A binder to this site on an EthD domain-containing protein from Actinomycetota faces two kinds of surface. Helices mix methionine and valine with serine, glutamine and acidic side chains, while a neighboring strand offers bulky residues and backbone hydrogen-bonding groups. The chemical problem is to cover the nonpolar atoms without leaving the polar ones unpaired.

Target sequence: MFKAVVLWERAPDADWYARHTELCKQVPGVTFRAGRILGSPAGKPDREQYAEFEFADRESFDRGMSSMEMGAAVEDGQTQGIPFHVYFVEVA

Starting nanobody (VHH): EVQLVESGGGLVQAGGSLRLSCAASGRTSSIYTMGWFRQAPGKERTFVARIFWFSGSTYYADSVKGRFTISRDNAKNTVYLQMNSLKPEDTAIYYCAALVFEEDNSPTNYWGQGTQVTVSS

Computed backbone of the complex, before any changes:
Amino acid sequence: MFKAVVLWERAPDADWYARHTELCKQVPGVTFRAGRILGSPAGKPDREQYAEFEFADRESFDRGMSSMEMGAAVEDGQTQGIPFHVYFVEVA
Amino acid sequence: EVQLVESGGGLVQAGGSLRLSCAASGRTSSIYTMGWFRQAPGKERTFVARIFWFSGSTYYADSVKGRFTISRDNAKNTVYLQMNSLKPEDTAIYYCAALVFEEDNSPTNYWGQGTQVTVSS
Repeated sequence: MFKAVVLWERAPDADWYARHTELCKQVPGVTFRAGRILGSPAGKPDREQYAEFEFADRESFDRGMSSMEMGAAVEDGQTQGIPFHVYFVEVA
Repeated sequence: EVQLVESGGGLVQAGGSLRLSCAASGRTSSIYTMGWFRQAPGKERTFVARIFWFSGSTYYADSVKGRFTISRDNAKNTVYLQMNSLKPEDTAIYYCAALVFEEDNSPTNYWGQGTQVTVSS
């Protein structure tokens, strides 16, 4: 199982994020999930919004991450002026 | 920082072909995508073609499918746009674009200065 994990430095506006989520769900082969980061054991977290793009296998991950829909989702995310960070994960 | 330099633009008759090149230099190890956008006079910049660096997957605007081909040379950090069966409506400034993940894994877009393509009827 493969994922692209996204961590936002601050939580985006909720109404905007709901619309953004609809773009993210259009990525081929994806199971998309998102949530507010509740906290950290060290106190206030340095990231406030979590998202993940989950794919069943490497082929579907490569296809989804290379899709036009994924490009559109990244571009849409960049419009908010809130830095976000992306990590590719293989789940053992 | 990444710099993009386009080349290969020019004047061509309808039905002709051109090949654009875009070389990336600087910190290029984390390129996610490269591609081409175009802007006709008085119009907004529009998507033409994109290639995903790690997979080689390609995507095209509907208006260019079957006529244009994007390709890459990873060793040279260069993308090419082969433009065949050119039409007057393909006349535009063609911009190379790269989406790069920085050292903090955040995405940044870089743009070239553009190259003029003019297709005469």

All structures and binding effects described here are predicted, not measured. Numbering is sequential along each chain and follows no antibody scheme. Residues belong to the nanobody unless labelled as the target's.

In the starting model, Tyr32 of CDR1, much of CDR2 and framework Phe47 meet the target between its Asp62 and Met68. CDR3 runs along the strand and also reaches target Val74 and Gln78. Each design is made from, and compared with, the best one so far, called the parent sequence.

## Design 1: Y32L+F54Y

Predicted affinity falls with Y32L+F54Y. In the parent sequence, Tyr32 hydrogen-bonds to the backbone of target Met65, and Phe54 rests against target Asp62 and Met65. The variant cannot be placed reliably. Leucine lacks the hydroxyl for that hydrogen bond, a plausible cost, but either substitution could be responsible.

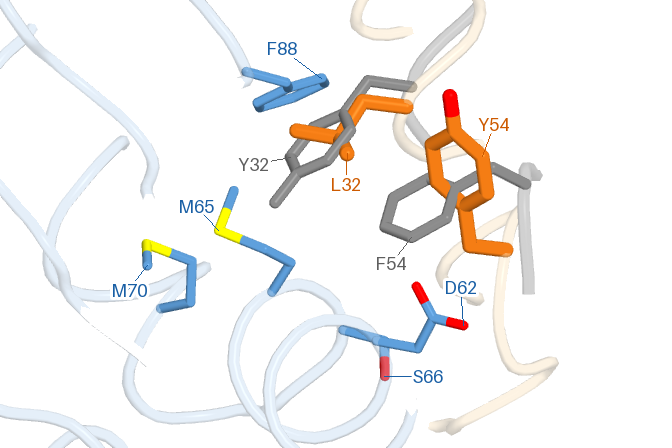
Y32L+F54Y is shown with old side chains in gray, new ones in orange, and target residues, including Asp62 and Met65, in blue. Dashes in these pictures mark polar contacts in a single prediction; only those that persist from model to model count as bonds in the text.

## Design 2: F101S

F101S is predicted to be deleterious. Phe101 of CDR3 lies against target Val86 on the strand, and with serine the binding geometry becomes uncertain. A small polar side chain probably cannot cover this nonpolar spot as the ring does.

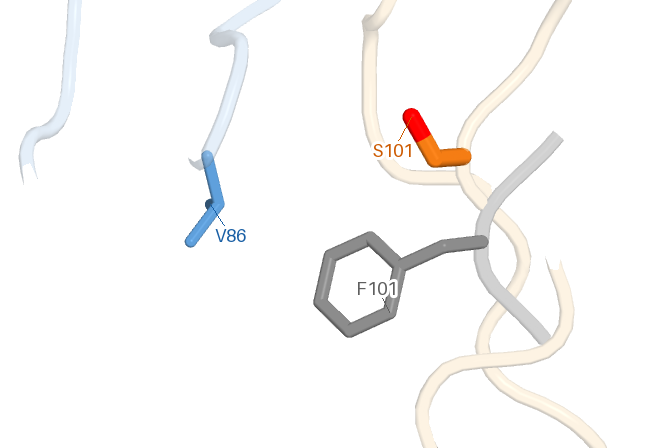
F101S is shown beside target Val86.

## Design 3: F52Y

F52Y is predicted to be neutral, and the parent sequence stays. Phe52 of CDR2 lies across target Met65, Ser66 and Ser67. Tyrosine keeps the serine contacts and hydrogen-bonds to the backbone of target Ser67, but leaves the methionine. The polar gain may offset the lost packing.

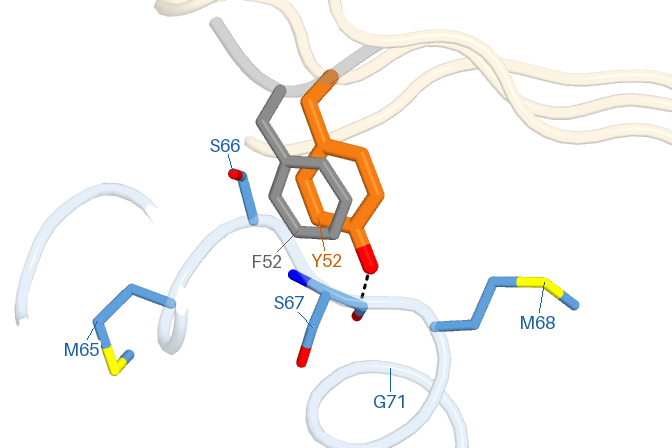
F52Y is shown with target Met65, Ser66, Ser67 and Met68.

## Design 4: L99M

With L99M, predicted affinity rises. Leu99 of CDR3 only grazes target Val74 and Gln78, whereas methionine settles against that helical valine. Its longer, unbranched side chain probably reaches nonpolar surface that leucine cannot. L99M is carried forward.

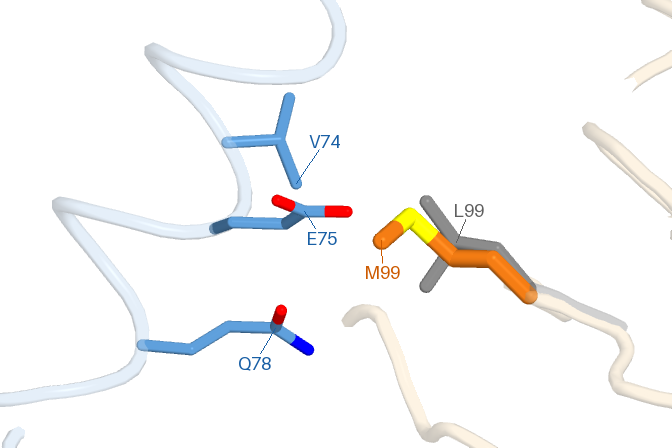
L99M is shown with target Val74, Glu75 and Gln78.

## Design 5: Y32A+F101I

Y32A+F101I is predicted to be strongly deleterious. It removes the tyrosine that bonds to the backbone of target Met65 and the ring that covers target Val86, and no dependable complex emerges. Weakening the helix and strand sides together could explain the large effect, although the shares cannot be separated.

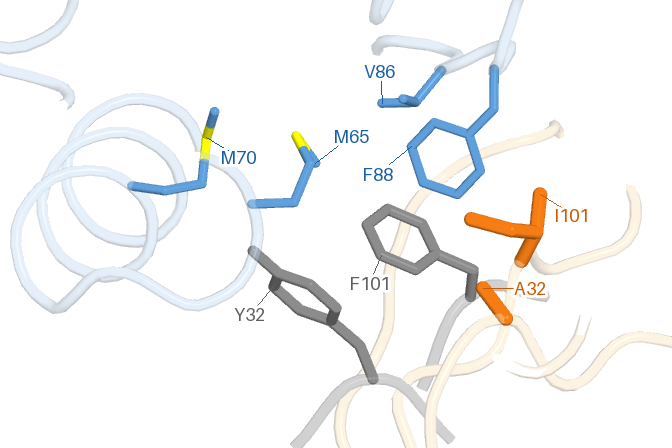
Y32A+F101I is shown with target Met65, Met70, Val86 and Phe88.

## Design 6: F101L

Predicted affinity falls with F101L. Leucine meets target Phe88 instead of Val86, and the nanobody shifts. Tyr32 gains contact with target Phe88 but loses its hydrogen bond to target Met65. Arg50 replaces Phe52 against target Ser66 and loses its salt bridge to target Glu75, while Pro107 reaches target Val86. The new packing apparently fails to repay the lost polar bonds.

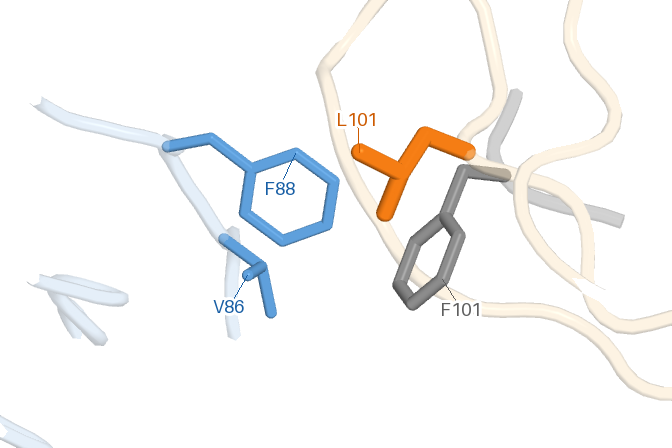
F101L is shown with target Val86 and Phe88.

## Design 7: F52D+M99V+N105W

For F52D+M99V+N105W, predicted affinity falls sharply. In the parent sequence, Phe52 covers target Ser66 and Ser67, Met99 touches target Val74, and Asn105 pairs backbone to backbone with target Val86. The variant has no reliable placement. A buried charge at 52, shorter reach at 99 or added bulk at 105 could each contribute.

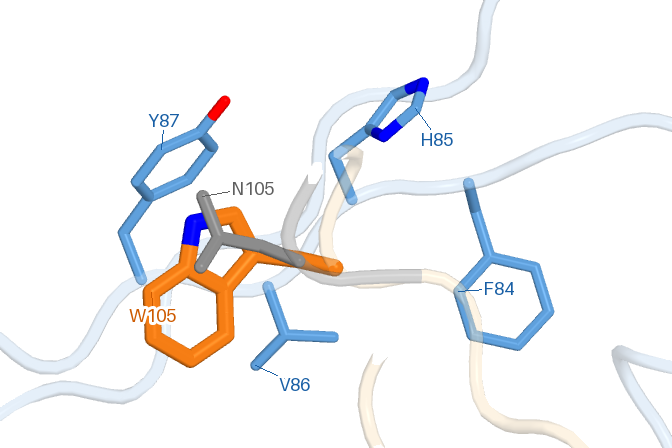
N105W is laid onto the parent sequence's pose beside target Phe84, His85, Val86 and Tyr87.

## Design 8: R50K+F54I

R50K+F54I is predicted to be strongly beneficial. In CDR2, Lys50 preserves the salt bridge that arginine makes with target Glu75, while Ile54 gives up the ring's contacts with target Asp62 and Met65 and finds no stable partner. Phe52 gains contact with target Met68, and Tyr59 loses its packing against target Ser66. These changes do not explain so large a gain, and neither substitution can be credited alone. Both enter the parent sequence.

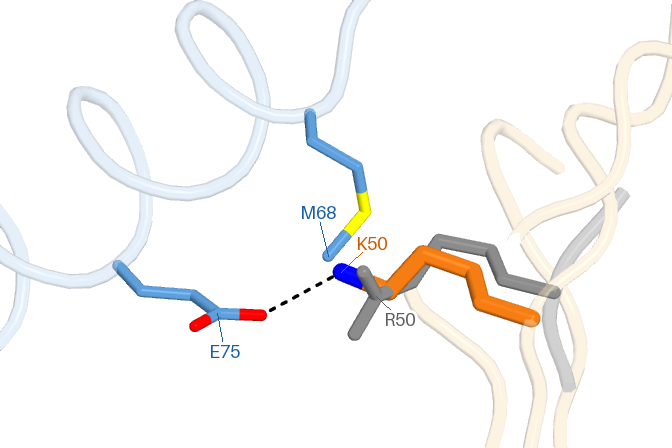
R50K is shown with target Met68 and Glu75.

## Design 9: S106V

S106V is predicted to be deleterious. Ser106 of CDR3 only brushes target Phe84 and His85, and valine makes fuller contact with the histidine. Asn105 gains packing against target Val86, but Pro107 loses its packing against target Gln78. A closer fit to the strand may come at the expense of the helix.

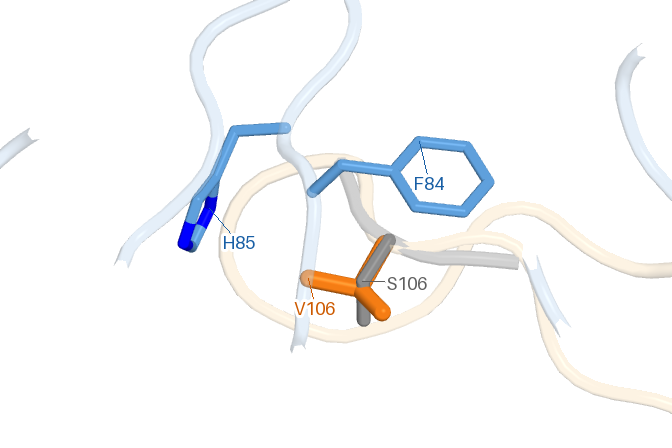
S106V is shown with target Phe84 and His85.

## Design 10: F52R+S55R+F101M

Predicted affinity falls steeply with F52R+S55R+F101M. The substitutions replace the ring spanning target Ser66 to Met68, the serine bonded to target Ser66, and the ring on target Val86. The resulting geometry is uncertain. Long cationic side chains may fit poorly in CDR2, though losing Phe101 could also account for the drop.

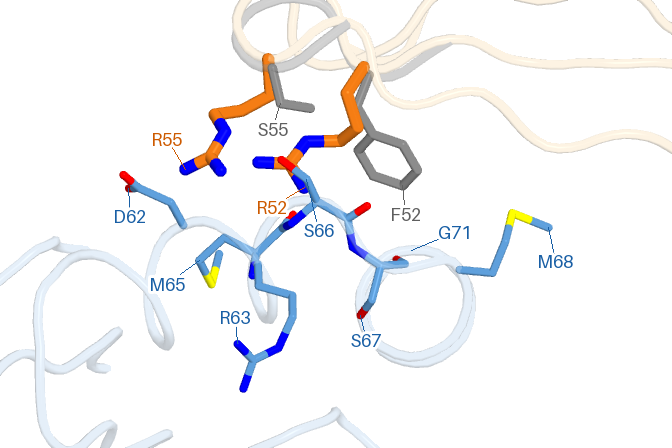
F52R+S55R is laid onto the parent sequence's pose near target Asp62, Arg63, Ser66, Ser67 and Met68.

## Design 11: S29F+S55A+S106V

With S29F+S55A+S106V, predicted affinity rises. Position 29 in CDR1 has no lasting target contact before or after. Ala55 lacks serine's hydroxyl but bonds to target Ser66 through its own backbone. Val106 touches target Pro83 as well as His85, and Ile54 now engages target Asp62, Met65 and Phe88, although Pro107 again loses packing against target Gln78. Since S106V alone is predicted to be deleterious, the gain seems to require at least one of the other substitutions. All three are carried forward.

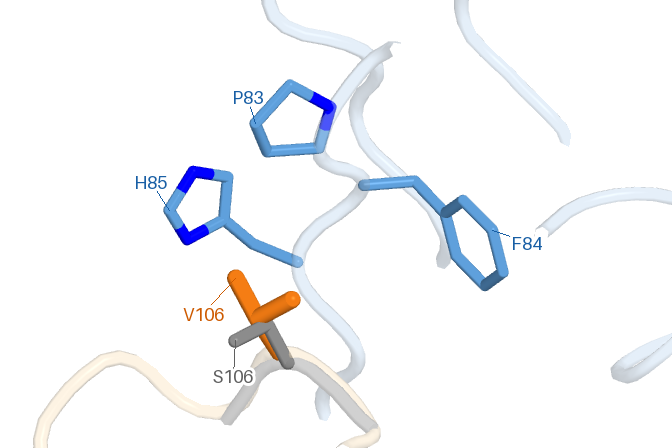
S106V is shown with target Pro83, Phe84 and His85.

## Design 12: N109Y

N109Y is predicted to be highly deleterious. Asn109 of CDR3 hydrogen-bonds to target Gln78, and the tyrosine variant yields no trustworthy arrangement. A compact amide suits a glutamine partner, whereas the large ring probably cannot reproduce that geometry.

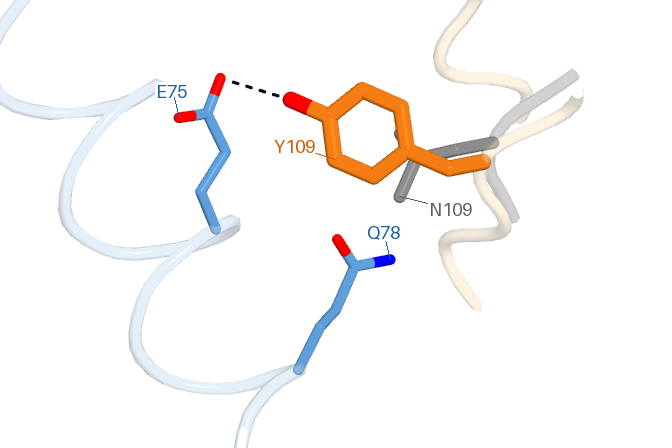
N109Y is shown with target Glu75 and Gln78.

## Design 13: F101L

When F101L is made in the current parent sequence, predicted affinity falls sharply. Leucine leaves target Val86 and only skims target Phe88. Pro107 picks up target Val86, while Val106 loses target Pro83. As in design 6, a nonpolar side chain alone seems insufficient, suggesting that the ring's size and shape matter.

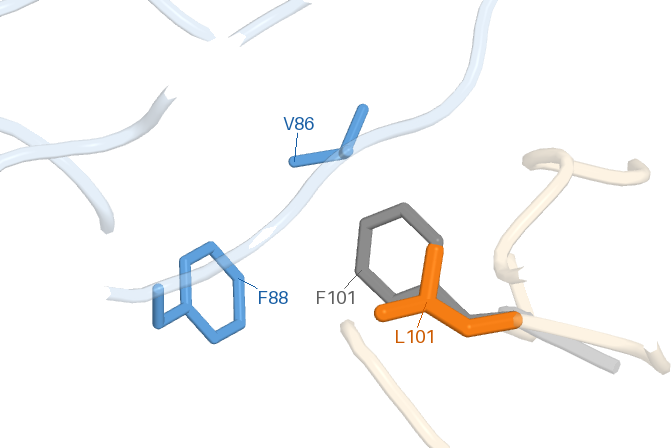
F101L is shown beside target Val86 and Phe88.

## Design 14: Y32E+F52Y+S57T

Y32E+F52Y+S57T is predicted to be strongly deleterious. Glu32 barely reaches target Met65, losing tyrosine's hydrogen bond and packing. Tyr52 bonds to the backbone of target Ser67 but keeps its packing only against target Ser66, which position 57 grazes before and after. Lys50 loses its salt bridge, and Ile54 leaves target Asp62 and Met65. The neutral prediction for F52Y in design 3 makes Y32E the likeliest cause, although it is not isolated.

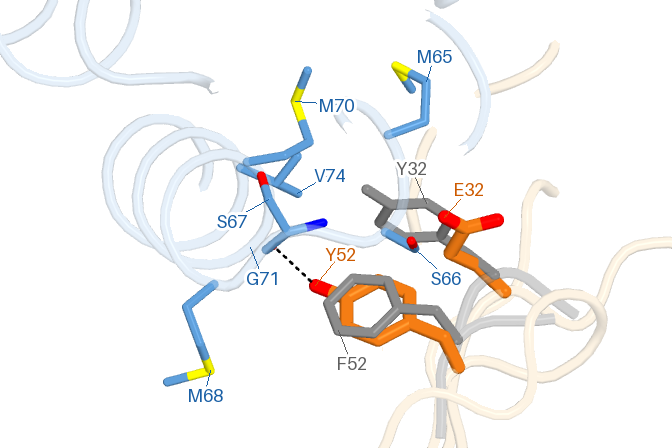
Y32E+F52Y is shown with target Met65, Ser66, Ser67 and Met68.

## Design 15: F52N

F52N produces a large fall in predicted affinity. Phe52 spans target Ser66, Ser67 and Met68, and with asparagine the complex is poorly defined. Given the earlier tolerance of tyrosine, this position appears to need a broad aromatic face.

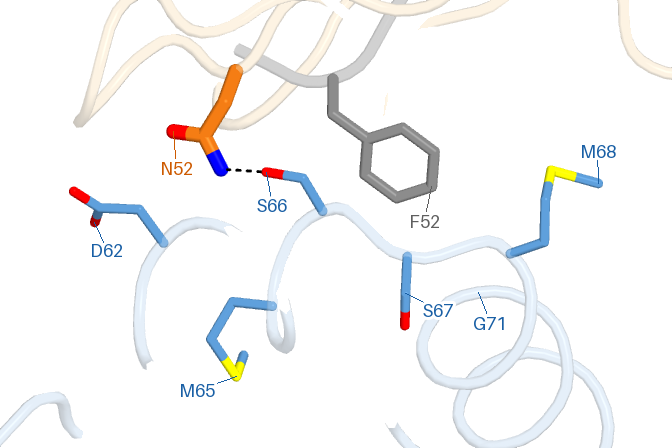
F52N is shown near target Ser66, Ser67 and Met68.

## Design 16: Y32R+Y59S

For Y32R+Y59S, predicted affinity falls greatly. In the parent sequence, Tyr32 both touches and hydrogen-bonds to target Met65, while Tyr59 of CDR2 bonds to the backbone of target Ser66 and leans on target Met68. The variant has no convincing placement. Probably neither replacement can combine packing and hydrogen bonding as tyrosine does, but their separate effects are unknown.

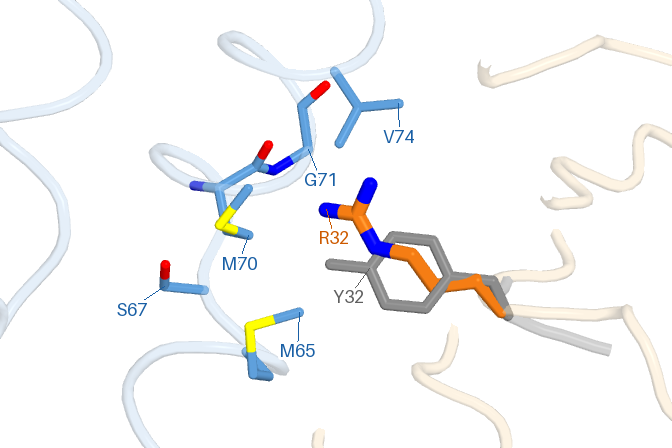
Y32R is laid onto the parent sequence's pose near target Met65, Met70 and Val74.

## Design 17: Y32M+N105F

Y32M+N105F is predicted to be severely deleterious. Methionine cannot supply the hydrogen bond from Tyr32 to target Met65. Asn105 pairs with target Val86 through its backbone, which phenylalanine could in principle also do, though the ring might distort the loop. With no reliable model of the variant complex, the cause remains open.

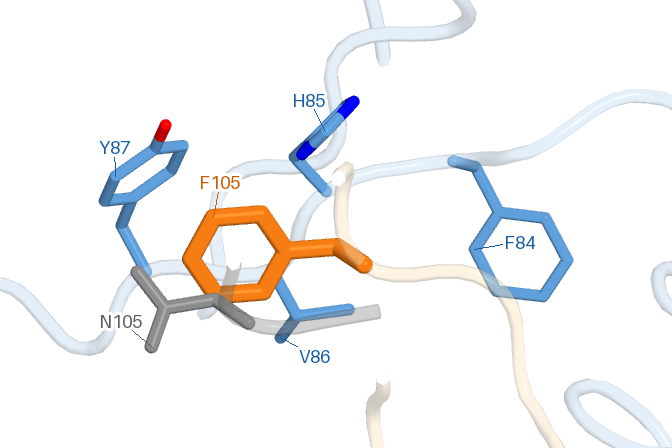
N105F is laid onto the parent sequence's pose beside target His85, Val86 and Tyr87.

## What the predictions favor

The best overall is design 11, which carries S29F+R50K+F54I+S55A+L99M+S106V. Its predicted affinity is far above that of the starting nanobody, and its interface is modelled with confidence.

Final sequence: EVQLVESGGGLVQAGGSLRLSCAASGRTFSIYTMGWFRQAPGKERTFVAKIFWIAGSTYYADSVKGRFTISRDNAKNTVYLQMNSLKPEDTAIYYCAAMVFEEDNVPTNYWGQGTQVTVSS

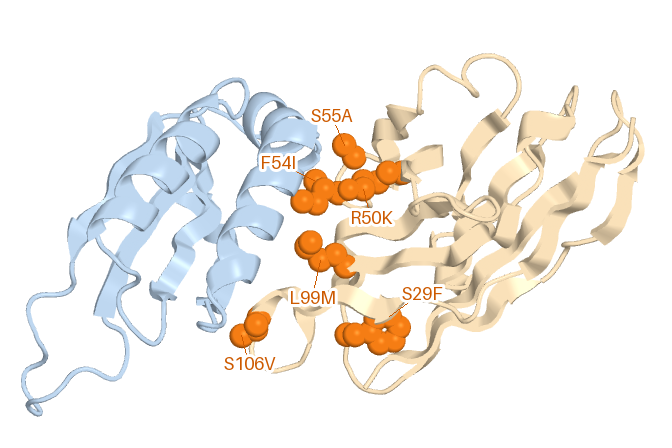
The final complex is shown with the target in pale blue, the nanobody in pale orange, and side chains that differ from the start as orange spheres.

Around target Met65 to Met68, the predictions favor aromatic residues: phenylalanine or tyrosine at 52, and tyrosines at 32 and 59 that bond to the target backbone while covering methionine. The evidence for Tyr32 and Tyr59 comes only from combined substitutions, as does that for the smaller Ile54 and Ala55. Along target Val74 to Gln78, the favored pattern is a flexible nonpolar methionine at 99, a cation at 50 facing target Glu75, and a compact amide at 109.

On the strand, the predictions favor phenylalanine at 101 against target Val86. Asp104 and Asn105 supply backbone hydrogen bonds, and Pro107 bridges strand and helix. Valine at 106 is part of a predicted gain only alongside S29F+S55A. The changes to avoid are removing the rings at 32, 52 or 101 and placing a bulky ring at 109. Added packing is no guarantee of higher predicted affinity, particularly when existing contacts are lost in exchange.